The target is a sulfurtransferase TusA family protein from an unclassified Bartonella.

Target sequence: MAGFLKPIIYDLRGLKCPMPILKTARRLKNLASGDRLTILSDDPLAEQDFKDLCCKYHLKFDYHHRTGHIAFTIIVT

Starting nanobody, numbered sequentially along the chain: QVQLQESGGGLVQAGESLRLSCAASGGTFSIFMMGWFRQAPGKEREFVASINWSSGRTYAMDFVKGRFTISRDNSKNTLYLQMNSLKPEDTAVYYCAALVFRPSNLRLDEFDYWGQGTQVTVSS

Predicted starting complex, target first:
């Protein structure tokens, strides 16, 4: 139970598409079901790739826009 | 498993155009992204362009922007690369690649499936 309260932060700011989605997909393979991964990205094109990945593979997600970047959280199923 | 077969390479003169094709078969419903890479003799393989398979969104490296256009035909499960205004420095073996994400531990840090490559030679 407590392990699901510690989101992992993956800072991918400075990377241009498609690198944010490629690195995110790789990182997800190393996570356990129920883990949360929060990606930081400042390429405005990356948000839709994150959404597309999650929708295609039925992953739960949430996101928040910050000044100059997005924080996109994926819940590993 | 996904199988990829490139075609359309050849010898052309600088300034000419060439269209590469990559036919995908086997398990293609799971493809998230497809792309083109190239490898010139003595150099490391480099990313050229990719397309999100469901949305059609494309990405291309700056060195090919305005000259190369990536596209797809979903009904044929075929990826294309239209290469215009070819230069001798575009000479390379071109590889088609597919990224498949599955919750069940496929590795995705580089594209998961690769074709055998097709040679493009641009003479000056």
């Amino acid at each position: 139970m407590a392990g699901f309260l510690k989101p992992i932060i993956y800072d991918l700011r400075g990377l241009k598409c498609p690198m944010p989605i490629l690195k995110t997909a790789r990182r997800l393979k190393n996570l356990a079901s129920g883990d949360r991964l929060t990606i930081l990205s400042d390429d405005p094109l990356a948000e839709q790739d994150f959404k597309d990945l999650c929708c295609k593979y039925h992953l739960k997600f949430d996101y928040h826009h910050r000044t100059g970047h997005i924080a996109f959280t994926i819940i590993v199923t | 498993q996904v199988q990829l077969q490139e075609s359309g390479g050849g010898l052309v003169q600088a300034g000419e155009s060439l269209r590469l094709s990559c036919a995908a078969s086997g398990g293609t419903f799971s493809i998230f992204m497809m792309g083109w890479f190239r490898q010139a003799p003595g150099k490391e393989r480099e990313f050229v362009a990719s397309i999100n398979w469901s949305s059609g969104r494309t990405y291309a490296m700056d060195f090919v922007k305005g000259r190369f256009t990536i596209s797809r035909d979903n009904s044929k499960n075929t990826l294309y690369l239209q290469m215009n205004s070819l230069k001798p420095e575009d000479t390379a073996v071109y590889y088609c690649a597919a990224l498949v994400f599955r919750p069940s531990n496929l590795r995705l840090d580089e594209f998961d499936y690769w074709g055998q490559g097709t040679q493009v030679t641009v003479s000056s």

Every structure and binding outcome here is a computer prediction, not a measurement.

## Position 101

What does F101M do in the binder's CDR3?

Prediction: The modelled interaction gets stronger, and this variant becomes the current lead. Phe101 lay against the target's Leu28, Leu53, Tyr57 and Leu59. Methionine gives up Leu59 but reaches Ala25 and Lys29, keeping the backbone hydrogen bond to Tyr57. A flexible chain may fit between these helices more easily than a rigid ring.

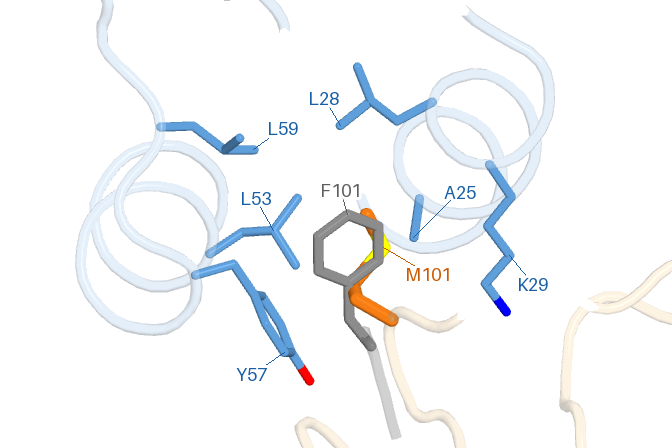
F101M beside target Ala25, Leu28, Lys29, Leu53, Tyr57 and Leu59, with the old side chain gray, the new one orange and the target's residues blue. The close-ups each come from a single predicted structure, whose polar contacts are dashed; the text counts only contacts that most of the models share.

## Positions 30 and 110

How do S30G in CDR1 and E110Q in CDR3 fare together?

Prediction: They weaken the modelled interaction, so the lead stays. Ser30's backbone hydrogen bond to target Tyr57 disappears with glycine. Glu110 touched target Leu22 and formed a salt bridge with Lys23, whereas glutamine meets Ala25 and Lys29 and hydrogen-bonds to the Ala25 backbone. The binder also shifts, and either substitution could be responsible.

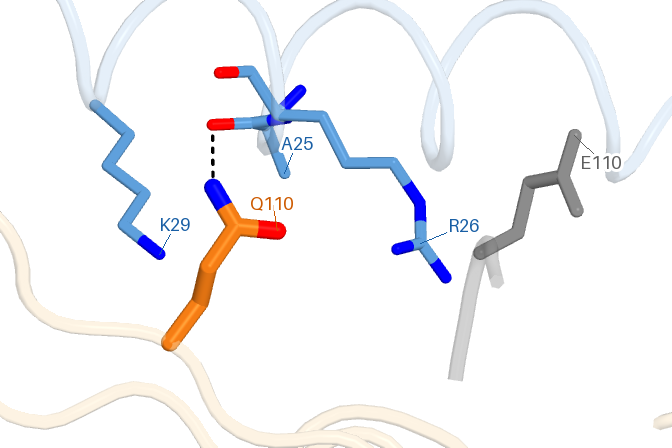
E110Q near target Ala25, Arg26 and Lys29, with the old binder laid onto the new pose.

## Positions 32 and 52

What follows from F32I in CDR1 plus N52G in CDR2?

Prediction: The modelled interaction becomes far weaker, with no reliable placement of the binder, and the pair is dropped. Phe32 had spanned the target's Ile21, Asp52, Leu53, Lys56 and Tyr57, while Asn52 only grazed Asp49 and Asp52. Losing the broad ring is the likelier cause, though this variant cannot separate the two.

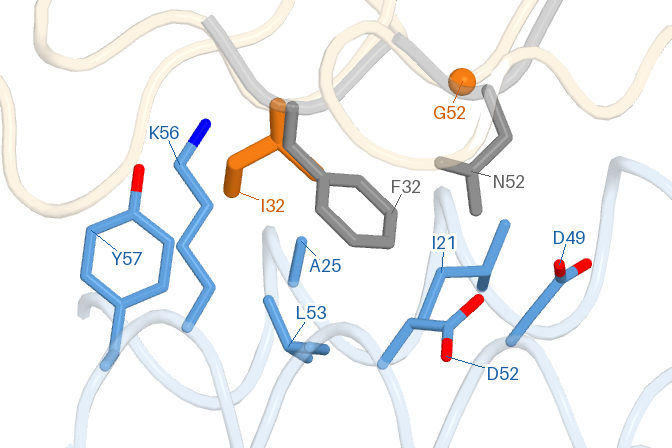
F32I and N52G with target Ile21, Ala25, Asp49, Asp52, Leu53, Lys56 and Tyr57.

## Position 57

What happens with R57F in CDR2?

Prediction: Modelled binding is much weaker and no dependable pose emerges, so arginine stays. The binder's Arg57 rested against target Gln48 and formed salt bridges with Asp49 and Asp52. Phenylalanine offers bulk without charge or hydrogen-bond donors, which probably leaves this acidic patch without a suitable partner.

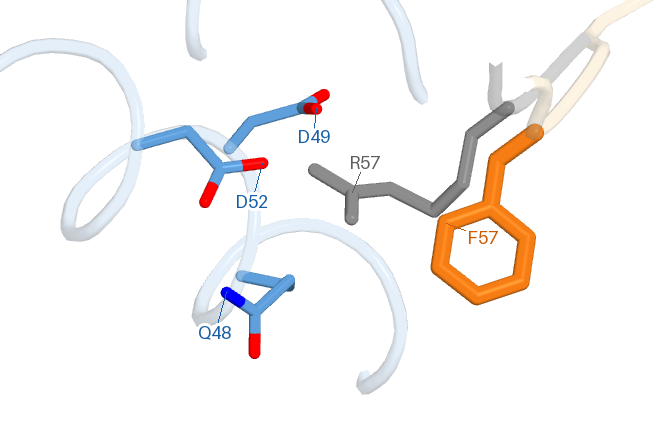
R57F beside target Gln48, Asp49 and Asp52.

## Position 100

How does V100S in CDR3 affect the complex?

Prediction: The modelled interaction strengthens, making this the current lead. Valine and serine both hydrogen-bond to target Lys29 through their backbone, so the contacts do not explain the gain. A small polar side chain may simply suit the loop better.

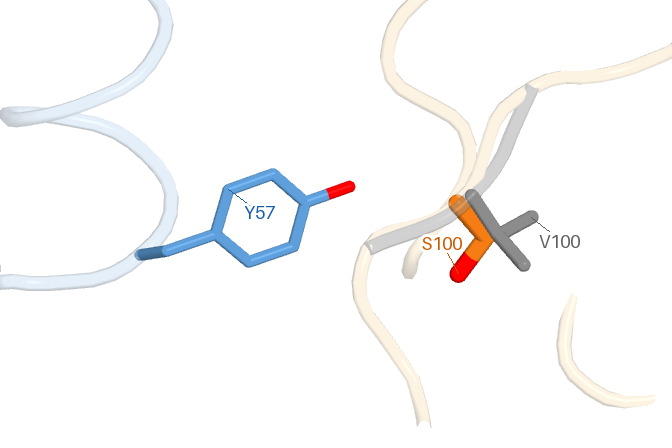
V100S near target Tyr57.

## Positions 99, 101 and 110

What comes of combining L99F, M101L and E110Q in CDR3?

Prediction: The modelled interaction gets far stronger, and all three enter the current lead. Position 99 moves from target Ala25 to Leu22. Leu101 keeps Ala25, Leu53 and Tyr57 but releases Leu28 and Lys29. Position 110 trades Leu22 and the Lys23 salt bridge for contact with Ala25, Arg26 and Lys29.

The binder settles differently, bringing its Phe32 onto target Leu22 and Ala25 and its Met33 onto Ile21, while losing backbone hydrogen bonds to Lys29 and Arg26. Better hydrophobic packing along this helix is a plausible explanation, but no single substitution can take the credit.

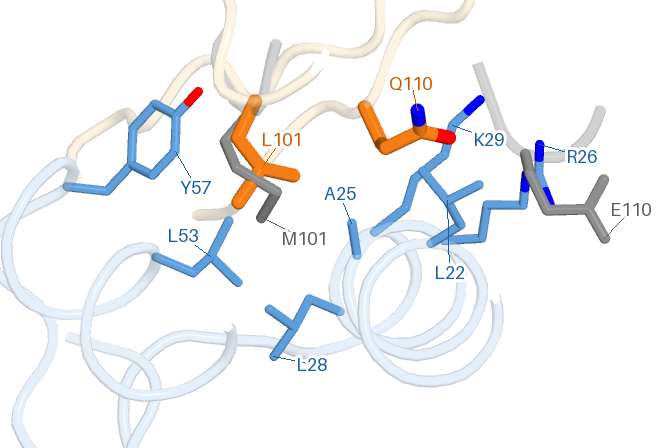
M101L and E110Q among target Leu22, Ala25, Arg26, Leu28, Lys29, Leu53 and Tyr57.

## Positions 32, 52 and 101

Where do F32G, N52R and L101G take the design?

Prediction: To a far weaker modelled interaction with no trustworthy pose, so the lead is unchanged. The glycines remove side chains that both covered the target's Ala25, Leu53 and Tyr57. Arginine replaces Asn52, which hydrogen-bonded to target Asp49 and Asp52. Its charge looks suitable, but any benefit could be masked by the emptied hydrophobic center.

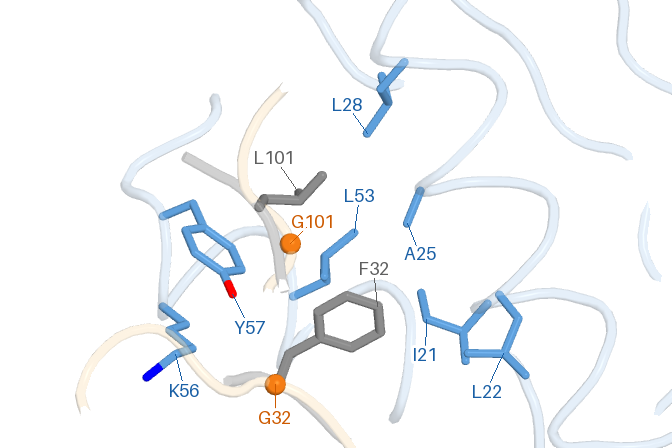
F32G and L101G with target Ile21, Leu22, Ala25, Leu28, Leu53, Lys56 and Tyr57, the variant laid onto the earlier design's pose.

## Positions 104 and 105

What is the effect of S104F and N105Y in CDR3?

Prediction: The modelled interaction stays about the same, and neither is adopted. Ser104 had no stable contact, and Asn105 only brushed target Ser33. Neither new ring finds a steady partner, suggesting that this stretch lies outside the interface. Binder Asn52 loses its hydrogen bond to target Asp52 at no evident cost.

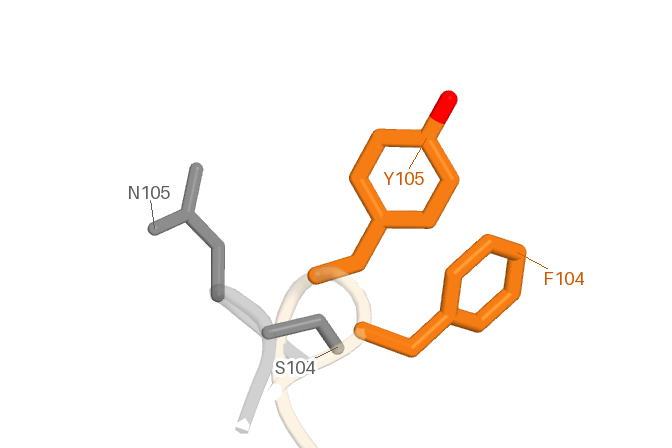
S104F and N105Y, with no target residue close enough to draw.

## Positions 57, 100 and 106

How does the lead respond to R57S, S100R and L106G?

Prediction: Its modelled interaction weakens sharply and the pose becomes uncertain, so the variant is set aside. Serine cannot reproduce Arg57's salt bridges to target Asp49 and Asp52. Ser100 had hardly touched target Tyr57, and Leu106 had shared a backbone hydrogen bond with Ser33. The missing charge fits the R57F result, although a bulky Arg100 or floppy Gly106 may contribute.

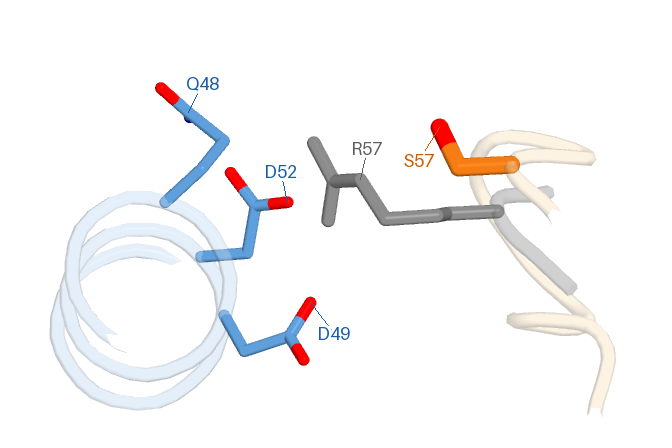
R57S beside target Gln48, Asp49 and Asp52.

## Positions 32, 57 and 100

What about F32W, R57T and S100L together?

Prediction: The modelled interaction is far weaker, with no convincing arrangement, and the lead holds. Tryptophan enlarges the ring lodged among target Leu22, Ala25, Leu53, Lys56 and Tyr57. Threonine removes the charge facing the aspartates, and leucine adds bulk where Ser100 made little contact. Since losing Arg57 could be enough, this says little about tryptophan itself.

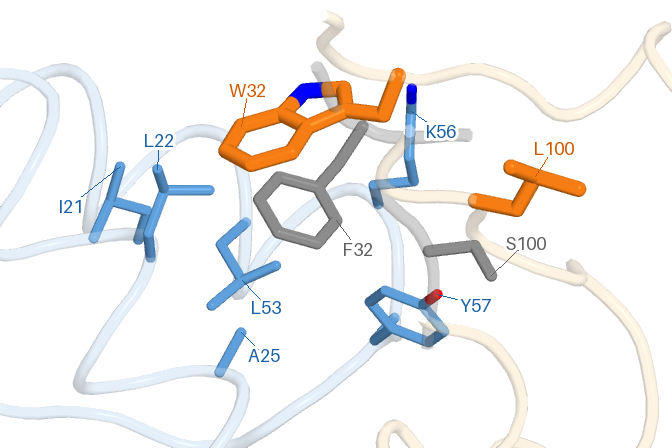
F32W and S100L with target Ile21, Leu22, Ala25, Leu53, Lys56 and Tyr57.

## Position 101, another side chain

What does L101W do on its own?

Prediction: It weakens the modelled interaction, and leucine remains. Tryptophan retains leucine's partners, adds target Leu28 and Leu59, and hydrogen-bonds to the Ala25 backbone. Elsewhere, binder Phe47 gains target Met19 and Asn52 loses its bond to Asp52. The extra contacts do not account for the decline. As with the original phenylalanine, a large ring may sit awkwardly here.

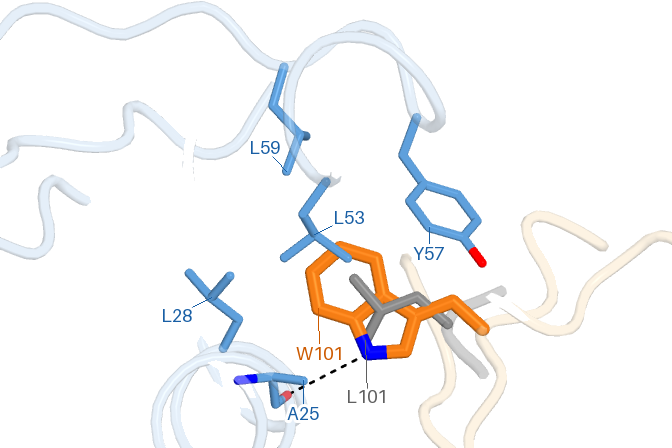
L101W among target Ala25, Leu28, Leu53, Tyr57 and Leu59.

## Position 32

How does F32L play out in CDR1?

Prediction: A much weaker modelled interaction results, so phenylalanine is kept. Its ring reached target Leu22, Ala25, Leu53, Lys56 and Tyr57, while leucine only skims Ala25 and Leu53. The binder shifts, and its Phe29 and Ser30 lose their backbone hydrogen bonds to target Lys56 and Tyr57. This lone substitution suggests that the ring both fills the site and positions CDR1.

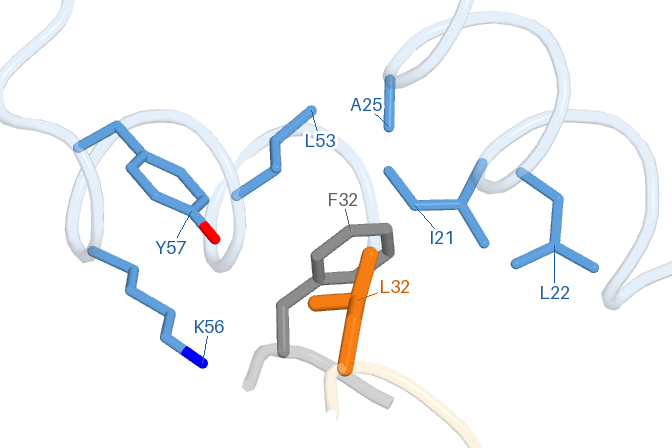
F32L with target Ile21, Leu22, Ala25, Leu53, Lys56 and Tyr57.

## Positions 30, 99 and 112

What happens when S30I, F99I and D112A are combined?

Prediction: Modelled binding falls steeply, leaving no credible pose, and none is carried forward. Ser30 had supplied a backbone hydrogen bond to target Tyr57, Phe99 had covered Leu22, and Asp112 had formed a salt bridge with Arg26. Alanine cannot make that bridge, and branched isoleucines may fit the other sites poorly, but their shares of the loss are unknown.

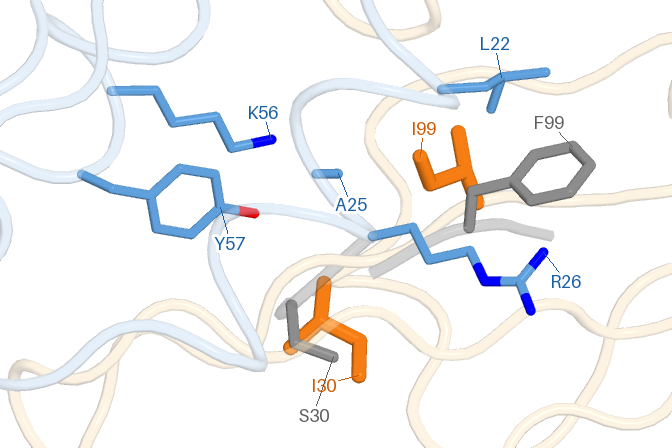
F99I and S30I with target Leu22, Ala25, Arg26, Lys56 and Tyr57.

## Positions 30 and 110, another pairing

How do S30W and Q110M compare with the current lead?

Prediction: The modelled interaction is weaker, so both are left behind. Trp30 keeps the backbone hydrogen bond to target Tyr57 and leans against that residue, while binder Phe32 loses contact with it. Met110 holds target Ala25 and Arg26 but misses Lys29. Displacing Phe32 or losing glutamine's polar tip could each explain the result.

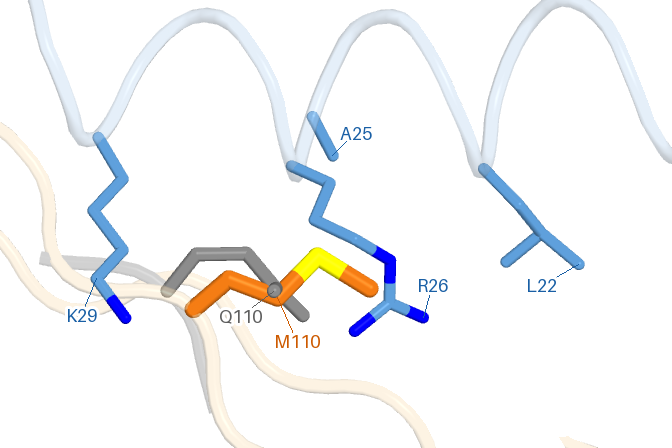
Q110M near target Leu22, Ala25, Arg26 and Lys29.

## Positions 55 and 101

What do S55V in CDR2 and L101V in CDR3 bring?

Prediction: The modelled interaction gets stronger, and the pair joins the current lead. Val55 rests against target Asp52, which serine hardly reached. Val101 gives up Leu53 but keeps Ala25 and Tyr57, including the backbone hydrogen bond.

Further along CDR3, Arg107 meets target Asn30, and Leu108 forms backbone-to-backbone hydrogen bonds with Asn30 and Leu31. These gains may outweigh Phe32's lost contact with Leu22 and Asn52's lost bonds to the aspartates. Which valine matters more is unresolved.

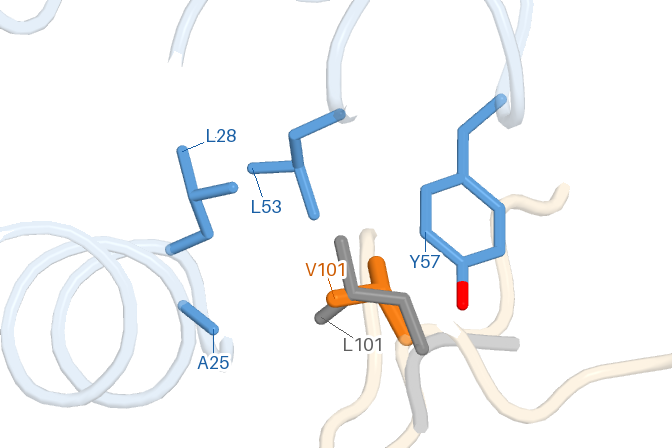
L101V with target Ala25, Leu28, Leu53 and Tyr57.

## Positions 32 and 50

What is the outcome of F32M with S50A in CDR2?

Prediction: The modelled interaction weakens greatly, and the lead stands. Of Phe32's target partners, Ile21, Ala25, Leu53, Lys56 and Tyr57, methionine keeps only Ala25. CDR1 again loses its backbone hydrogen bonds, and new contacts elsewhere, including a salt bridge from binder Asp62 to target Lys16, do not compensate. Position 50 only grazes target Pro18 either way, so the missing ring is the likelier cause.

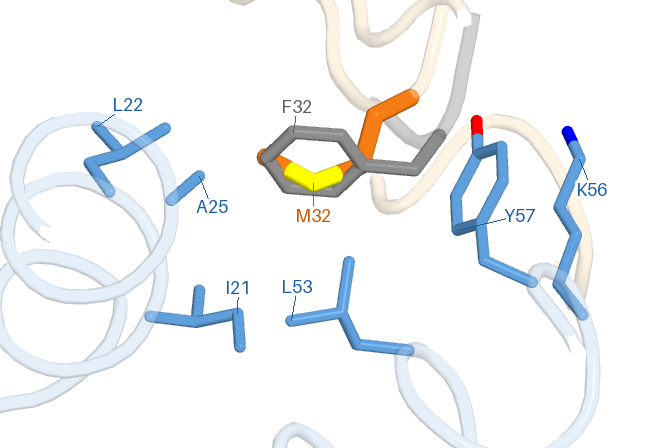
F32M with target Ile21, Leu22, Ala25, Leu53, Lys56 and Tyr57.

## Position 110

What does Q110E, restoring the starting residue, do here?

Prediction: It makes the modelled interaction far weaker, so glutamine stays. Glutamate still touches target Ala25 and Arg26 but loses Lys29, and it forms no salt bridge with either basic residue. That small contact change hardly explains so large a drop. One possibility is the cost of partly burying an unpaired charge.

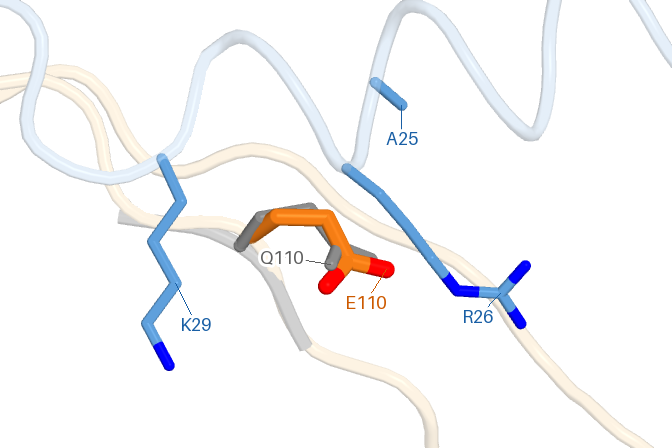
Q110E beside target Ala25, Arg26 and Lys29.

## Position 103

What difference does P103A make in CDR3?

Prediction: The modelled interaction is essentially unchanged, and the lead keeps proline. Pro103 lay against target Tyr57, whereas alanine has no lasting contact. That contact seems dispensable, perhaps because binder Phe32 and Val101 also cover the tyrosine.

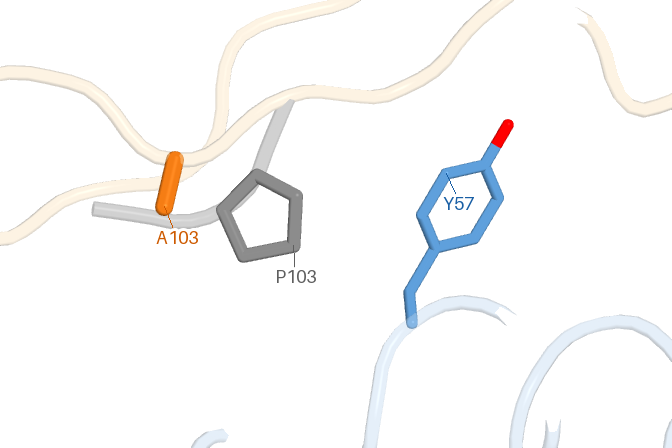
P103A near target Tyr57.

## What the target asks of a binder

The best design carries S55V, L99F, V100S, F101V and E110Q. Its modelled interaction is far stronger than the starting nanobody's, and its interface is predicted with confidence.

Final sequence: QVQLQESGGGLVQAGESLRLSCAASGGTFSIFMMGWFRQAPGKEREFVASINWSVGRTYAMDFVKGRFTISRDNSKNTLYLQMNSLKPEDTAVYYCAAFSVRPSNLRLDQFDYWGQGTQVTVSS

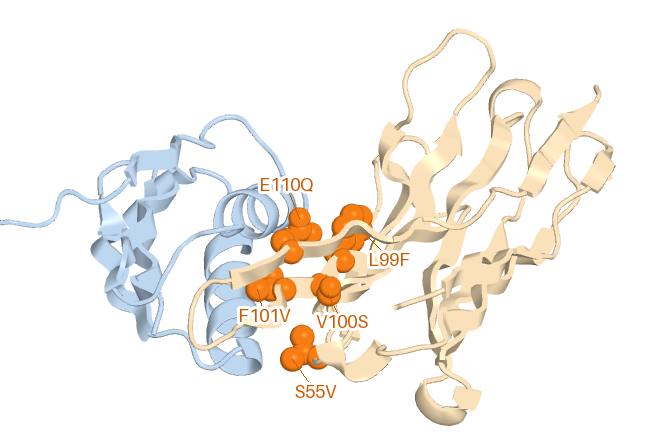
The whole final complex, with the target pale blue, the binder pale orange and side chains that differ from the start as orange spheres.

The predictions favor phenylalanine at binder position 32, spanning the target's Ile21, Ala25, Leu53, Lys56 and Tyr57 while CDR1's backbone bonds to the last two. They also favor arginine at 57, facing target Asp49 and Asp52. Every variant replacing either residue has far weaker predicted binding.

In CDR3, they favor a modest aliphatic side chain at 101 against target Ala25 and Tyr57, small serine at 100, and neutral, polar glutamine at 110 beside Arg26 and Lys29. Binder Phe99 on target Leu22, Val55 on Asp52, Asp112 paired with Arg26, and Leu108 bonded to the Asn30–Leu31 loop support the interface, as does Tyr59 near Pro18 and Asp49, though none is tested alone.

The predictions argue against aliphatic replacements at 32, losing the charge at 57, large rings at 101 and glutamate at 110 in this pose. Positions 103 to 105 appear tolerant, with nothing gained from the substitutions tried there.